# Side-chain swaps in a minibinder against an Actinomycetes lysophospholipase

The target is a lysophospholipase from Actinomycetes, possibly one domain of it.

Target sequence: MSETDGGAGTGRTIVFIHGLWLTSASWQPWIDRFAARGHRGIAPEWPGMDRPLDELRAAPRAESRVGITEVTDSYAAVIASLPEAPILIGHSFGGLIVQMLLDRGVGEAGIALSPAPVRGVLRLPPATLRTSSPVLSKPATRHQLVGLTKAQWFYSFGNTLTRAESDELHARLHAPTPGRPLWQAAFANLNPKAVSRVDFGKVDRAPLLIIGADADHTVPASVSREAYQRQRRSGAITAYHESPGRPHLTAVVPGWEAVADFALDWALAPRSGEI

Starting binder: EDYEVKLGNYTLYSLALPENKRKLIVVKKLDSGKKHTHSVIIPADESAEVVESKYDDLLDKVDAD

In silico complex, binder last:
């Protein structure tokens, strides 16, 4: 057989999962970098978001009932079409979706960057309340797309950048996204059977790395560390890394190359613990 | 097993009751300090989808006040 078979033996497929207020366009630099290392990246959009960014922005409060289950099912369907189980890399709510998929036995390994909390993660820092306020102060957002202003984005996502740099990223990358997943996360700890429940005792879960970001205002590192502490109870390979000085937009702001390389290197040779 | 979540001006509760039931409560606090409260009792083994629907209804009620 040719190099293609050798590539299948060493090259991996990576599925990238975006979170709130981003689209899969934010993953293109990671896709390109991993391709240079011989790996194929795909980044499906959430249900209802596979259309031009200008169209999404033109109806920023359009009706949407897309929730955690719909997103998880959508990615599971894409993954089922692949010849082999992929590596999963998700950011924010995409990191919650990684955990949901691994809980179902889907994926070879997962990396969750500043993941939104699954049911059972109890820490709710003041910064998280502030970043959630544009959505959670308005219950109509349960049934709508929701966007962030440039000022909200600067506080929540781009707080380590200059305002001008943050505004440029907002103009290029920001999309209104469904508000319902944030409400479901907010409801999660009111309900033991919440849709975002995972089995923290799943001994046969695929390897999981959680990466917290030290300057993250949306999912502060203490929340990511709690997610790690709960997931490691399973005894499955579970690791934690905390990126110093990085914001919620850790996958995009300068220095992302080191984060991407670290995530891929770990996924190719997973090991447990704080690293 | 009582649960409470604060979400800006809203506080959501899930309180255990006898006979395998739960009381779901939503409180909205206005700028004046006045509170609007609505609640419903459900079976404790209710599905996540139904629980979410009940909170949706309660949130709508406190906003309609």
């Amino acid at each position: 057989m040719s190099e293609t078979d050798g590539g299948a033996g060493t090259g991996r497929t990576i599925v990238f999962i975006h979170g709130l207020w981003l689209t899969s366009a934010s993953w293109q630099p990671w896709i390109d970098r991993f391709a240079a290392r011989g790996h194929r990246g795909i980044a499906p959009e959430w249900p209802g978001m596979d259309r031009p960014l200008d169209e999404l922005r033109a109806a920023p409060r359009a009706e949407s009932r897309v929730g955690i289950t719909e997103v998880t099912d959508s990615y599971a369907a894409v993954i089922a079409s692949l010849p082999e189980a992929p590596i999963l890399i998700g950011h924010s709510f995409g990191g919650l979706i990684v955990q949901m998929l691994l809980d179902r036995g889907v994926g070879e390994a997962g990396i969750a960057l500043s993941p939104a909390p699954v049911r059972g993660v109890l820490r709710l820092p003041p910064a998280t309340l502030r970043t959630s306020s544009p959505v959670l102060s308005k219950p109509a957002t349960r049934h709508q797309l929701v966007g962030l202003t440039k000022a909200q984005w600067f506080y929540s996502f781009g707080n380590t950048l200059t305002r001008a740099e943050s505004d440029e990223l907002h103009a290029r990358l920001h999309a209104p996204t469904p508000g319902r997943p944030l409400w479901q996360a907010a409801f999660a700890n009111l309900n033991p059977k919440a849709v975002s429940r995972v089995d923290f005792g799943k001994v046969d879960r695929a390897p999981l790395l959680i990466i917290g970001a030290d300057a993250d205002h949306t999912v502060p590192a203490s929340v990511s560390r709690e997610a790690y502490q709960r997931q490691r109870r399973s005894g499955a390979i579970t690791a934690y890394h905390e990126s110093p000085g990085r914001p919620h937009l850790t996958a995009v702001v300068p220095g992302w190359e080191a984060v991407a390389d670290f995530a891929l290197d770990w996924a190719l040779a997973p090991r447990s613990g704080e690293i | 097993e009582d649960y409470e979540v604060k979400l800006g001006n809203y506080t959501l509760y899930s309180l255990a009751l006898p006979e395998n039931k739960r009381k779901l409560i939503v409180v909205k606090k206005l700028d004046s300090g006045k509170k609007h409260t609505h609640s419903v009792i459900i079976p404790a083994d209710e599905s996540a989808e139904v629980v979410e629907s009940k909170y949706d209804d309660l949130l709508d009620k406190v906003d309609a006040d």

Every structure and effect described here is computed rather than measured.

## 1. D45S

The starting binder is the first template, the design against which a swap is judged. Its loop residue D45 makes a backbone hydrogen bond to target K193. D45S is predicted to make little difference to binding, so the template stays. Serine keeps the bond, as expected for a main-chain interaction.

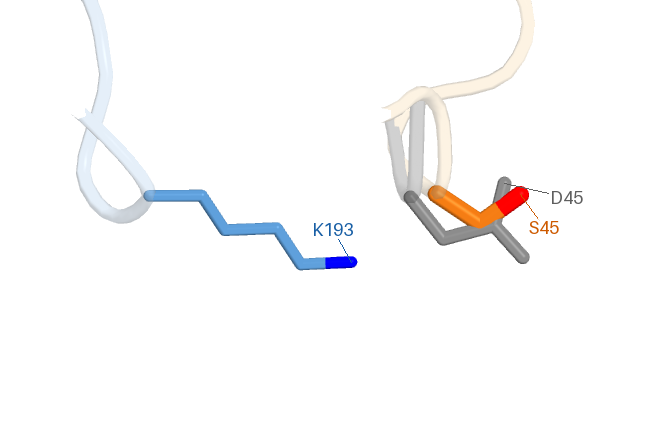
D45S near target K193, with the old side chain gray, the new one orange and target residues blue. The close-ups each come from a single predicted structure, whose polar contacts are dashed; the text counts only contacts that most of the models share.

## 2. D63E

D63, in the binder's helix, rests against target P139. The predicted affinity with D63E is greatly improved, and this becomes the template. Glutamate touches the same proline, perhaps more comfortably with its extra methylene. Some strand contacts fade, however, and the contacts do not explain so large a gain.

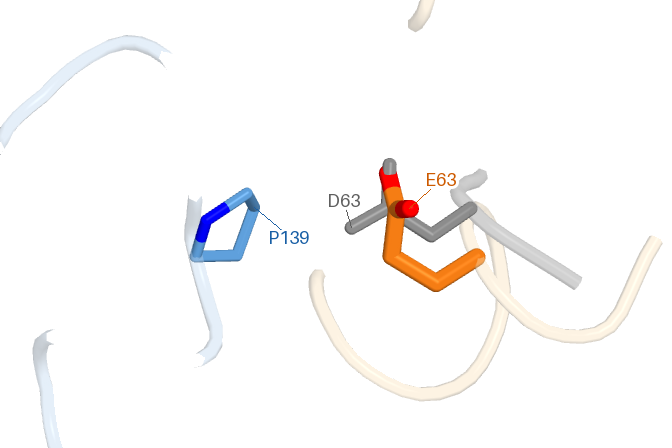
D63E beside target P139.

## 3. V51I

Helix residue V51 only grazes target N191. The computed verdict on V51I is unfavorable, and it is dropped. Isoleucine makes fuller contact with N191, but extra hydrocarbon may offer little beside a polar amide.

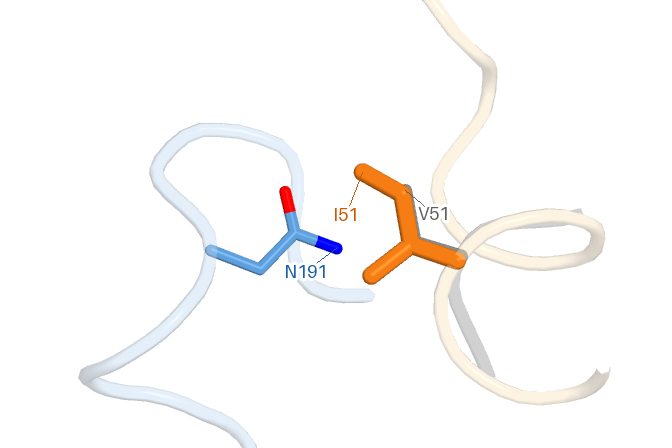
V51I beside target N191.

## 4. S14T

S14, on the binder's second strand, lightly brushes target L190. Applied to the template, S14T is predicted to be roughly neutral and is not kept. Threonine sits more firmly against L190, and binder A48 gains a backbone hydrogen bond to target N191, while binder Y3 loses target P192. These changes may offset one another.

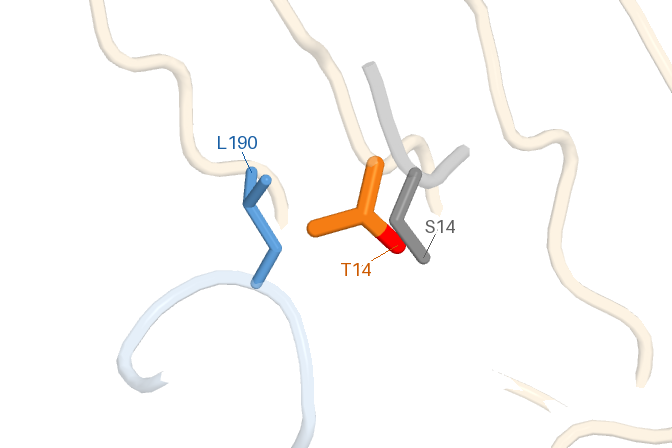
S14T beside target L190.

## 5. Y3V

Y3, on the first strand, lies against target L190 and P192. The binder with Y3V is a weaker predicted hit than the template and is set aside. Valine touches target N189 and L190 but loses P192, suggesting that the ring's reach matters.

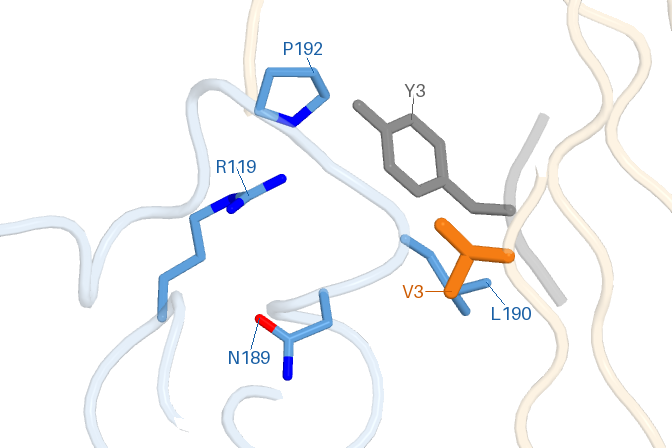
Y3V with target R119, N189, L190 and P192.

## 6. L7F

L7, also on the first strand, contacts target W183 and A186. L7F is predicted to improve binding, and it joins D63E in the template. Phenylalanine keeps both partners and adds target L136. The larger nonpolar side chain seems to fill this hydrophobic patch more completely.

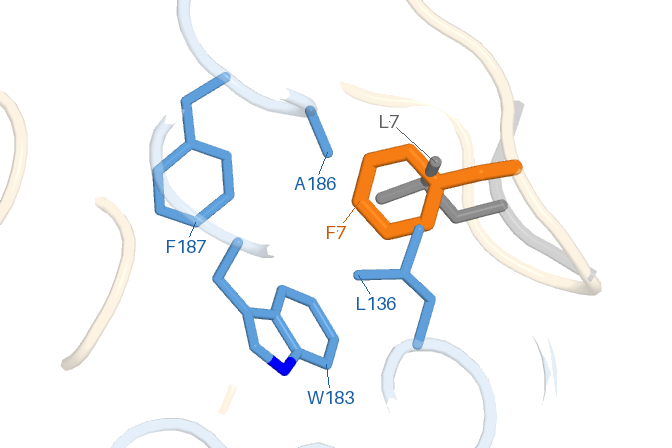
L7F among target L136, W183, A186 and F187.

## 7. V5Y

V5, between those first-strand positions, leans on target L190. With V5Y, the expected affinity is severely compromised, so valine stays. The variant has no reliably modelled placement on the target. Tyrosine may simply be too bulky here.

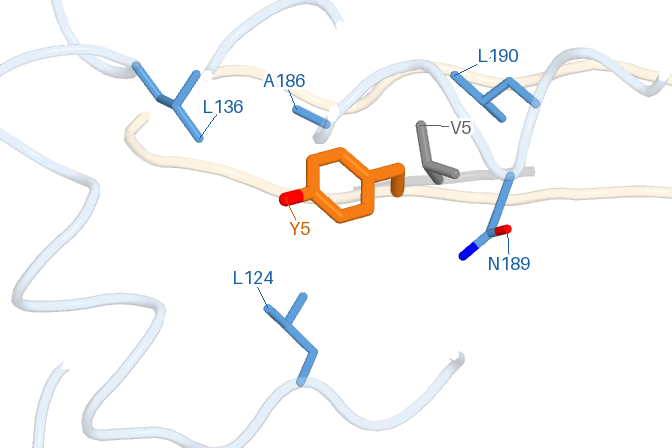
V5Y with target L124, L136, A186, N189 and L190.

## 8. Y10E

Y10, on the second strand, sits against target P139. The prediction for Y10E is strongly unfavorable, and the template is unchanged. The binding arrangement becomes too uncertain to assign contacts. Aromatic rings pair well with proline, and a flexible carboxylate side chain is probably a poor substitute.

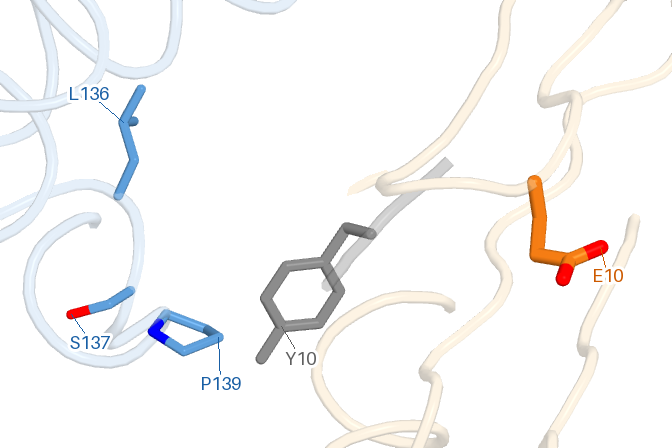
Y10E laid onto the earlier design's pose, near target L136, S137 and P139.

## 9. F7Y

The template's F7 nestles against target L136, W183 and A186. Adding a hydroxyl through F7Y is predicted to disfavor binding strongly, so phenylalanine remains. Tyrosine reaches target L124, L129 and F187 and hydrogen-bonds to the A186 backbone, but loses W183. Binder L59 also loses target F187. Accommodating a polar group in these greasy surroundings may cost more than the new bond repays.

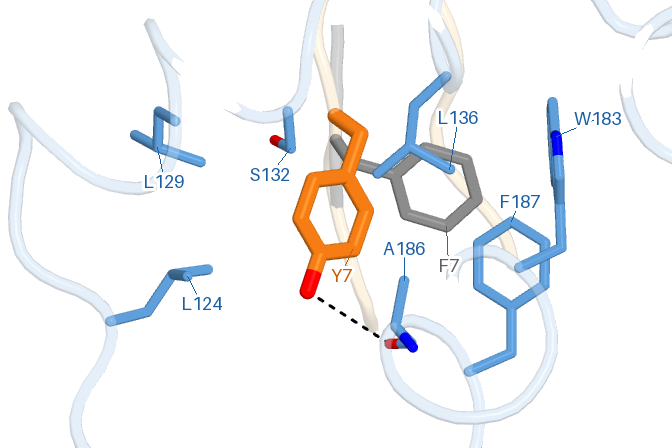
F7Y among target L124, L129, L136, W183, A186 and F187.

## 10. Y10D

This swap again replaces the binder's Y10, which contacts target P139. The binder with Y10D is a much weaker predicted hit and is discarded. Aspartate hardly reaches P139, and a hydrogen bond gained between binder S14 and the target's L190 backbone does not compensate. As with glutamate, losing the ring is a plausible cause, though the added charge could contribute.

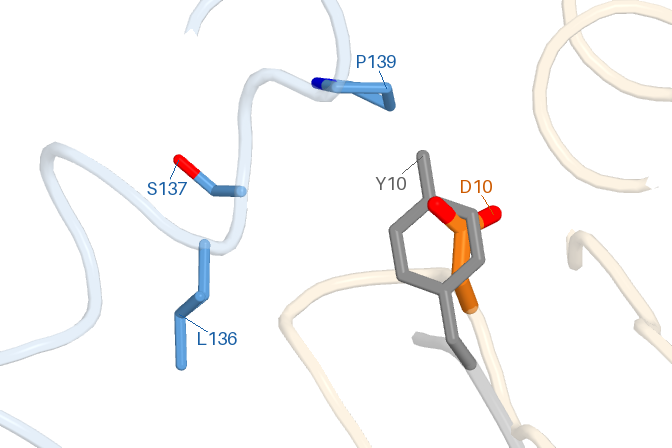
Y10D near target L136, S137 and P139.

## 11. Y3E

The binder's Y3 still spans target L190 and P192. Y3E is expected to impair binding severely, and tyrosine is retained. Glutamate touches only L190. Like valine, it gives up P192, and it also places a charge against a leucine, which may deepen the penalty.

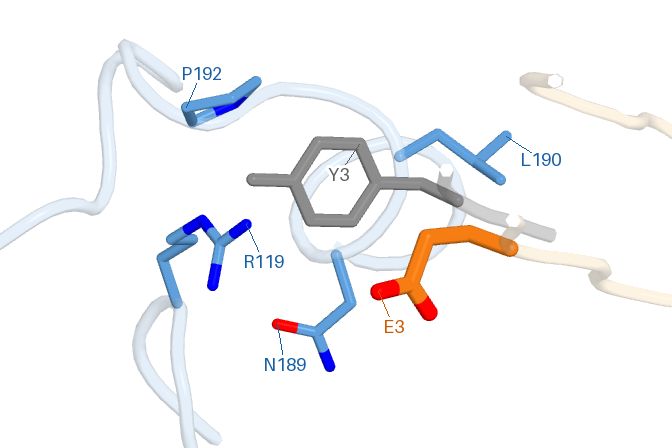
Y3E with target R119, N189, L190 and P192.

## 12. D56Y

Helix residue D56 touches target R142 and forms salt bridges with both R142 and R180. The modelled affinity with D56Y is greatly improved, and the swap enters the template. Tyrosine gives up the salt bridges but lies against target R142, W183 and F187. Elsewhere, binder E46 gains a backbone hydrogen bond to target K193, and binder E52 reaches F187, while Y10 loosens from P139. Covering the target's aromatic surface is likely worth more than the ion pairs, which must compete with water.

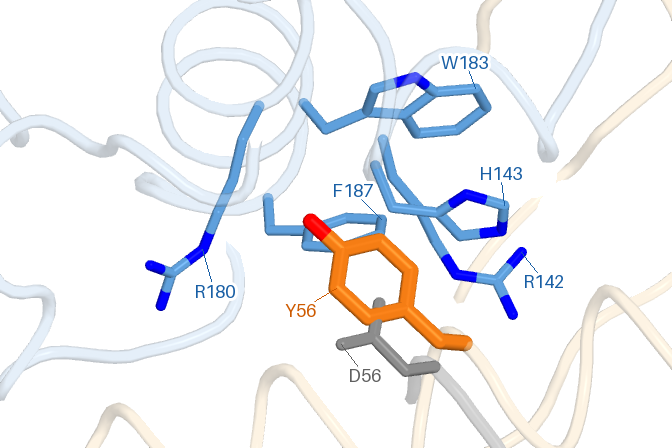
D56Y among target R142, H143, R180, W183 and F187.

## 13. Y56L

The binder's Y56 now contacts target R142, W183 and F187. Y56L receives a strongly unfavorable prediction and is not adopted. Leucine keeps R142 and F187 but misses W183, and the hydrogen bonds from binder E46 and E52 to target K193 and Q184 disappear. Hydrophobicity alone appears insufficient without the ring's length and flat face.

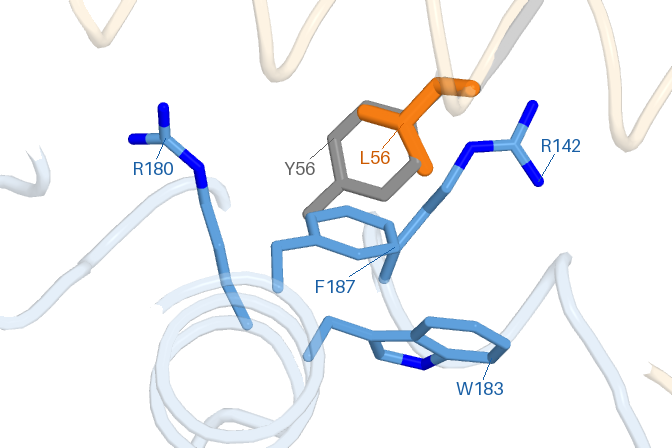
Y56L with target R142, R180, W183 and F187.

## 14. Y56E

The same tyrosine, set against target R142, W183 and F187, is swapped for an acid. Applied to the template, Y56E is expected to weaken binding sharply, so Y56 stays. Glutamate touches R142 and forms a salt bridge with target R180, but leaves both aromatic partners. Together with aspartate and leucine, it points to the value of a ring that reaches W183.

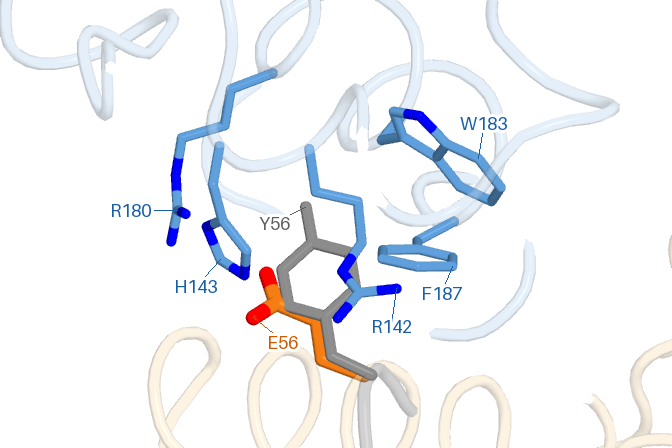
Y56E with target R142, H143, R180, W183 and F187.

## 15. Y13F

Y13, on the second strand, has only fleeting contact with target L190. The binder with Y13F is a predicted hit comparable to the template, which is kept. Phenylalanine is just as peripheral, so the hydroxyl probably contributes little to the interface.

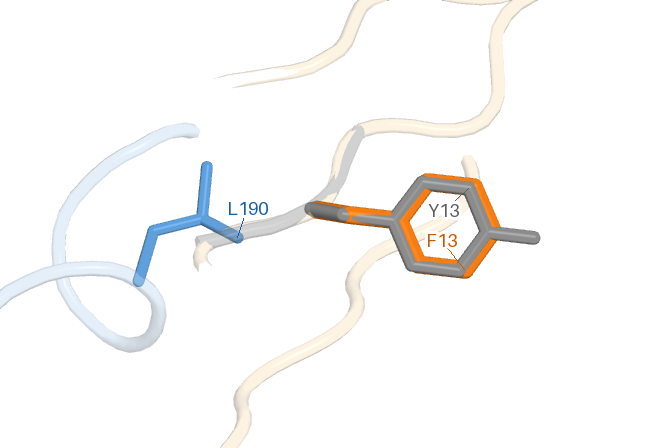
Y13F near target L190.

## 16. Y10Q

In the current template, Y10 only skims target L136, S137 and P139. Y10Q is predicted to impair binding greatly and is left out. Glutamine makes no lasting target contact, and binder E46 loses its hydrogen bond to target K193. Because glutamine is neutral, charge alone is unlikely to explain the losses at this position. Tyrosine's light contacts do not explain them well either, so it may also help shape the binder.

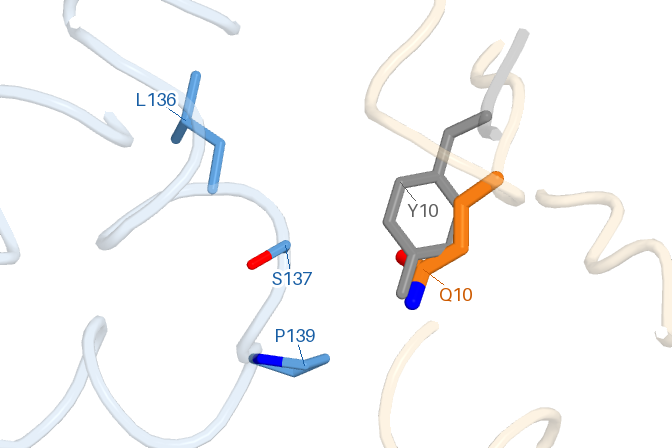
Y10Q near target L136, S137 and P139.

## The final design and what the target wants

The best design carries L7F + D56Y + D63E. It is predicted to bind far better than the starting binder, with a confidently modelled interface.

Final binder: EDYEVKFGNYTLYSLALPENKRKLIVVKKLDSGKKHTHSVIIPADESAEVVESKYYDLLDKVEAD

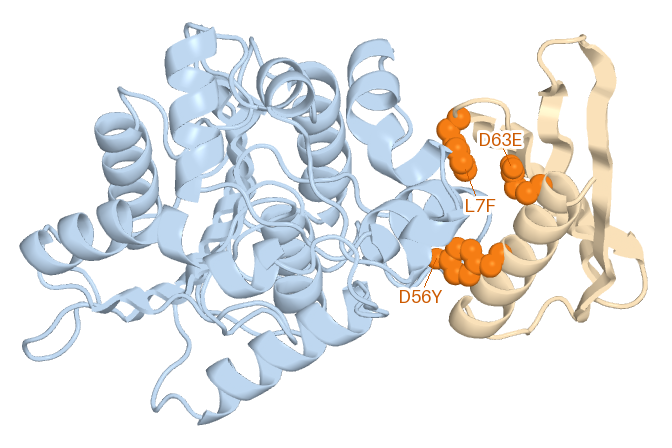
The whole final complex, with the target pale blue, the binder pale orange and the side chains that differ from the start as orange spheres.

The predictions favor a binder that covers the target's hydrophobic patch of L136, W183, A186, F187 and L190. On the binder, that means phenylalanine at position 7 and tyrosine at 56, both reaching target W183, supported by L12, Y55 and L59. They also favor compact valine at 5, tyrosine at 3 to reach target P192, and tyrosine at 10 despite its slight contact.

Around this core, the modelled interface pairs binder E52 with target R180 and Q184, and binder D60 with target R142, though neither was varied. Glutamate is preferred to aspartate at binder position 63, beside target P139. The binder's loop holds target K193 through its backbone, and the modest swaps at 13, 14 and 45 make little predicted difference.

The predictions argue against extra bulk at binder positions 5 and 51, a hydroxyl on the ring at 7, and the nonaromatic replacements tried at 3, 10 and 56. On this surface, a new hydrogen bond or salt bridge is not expected to make up for displacing a well-seated aromatic ring.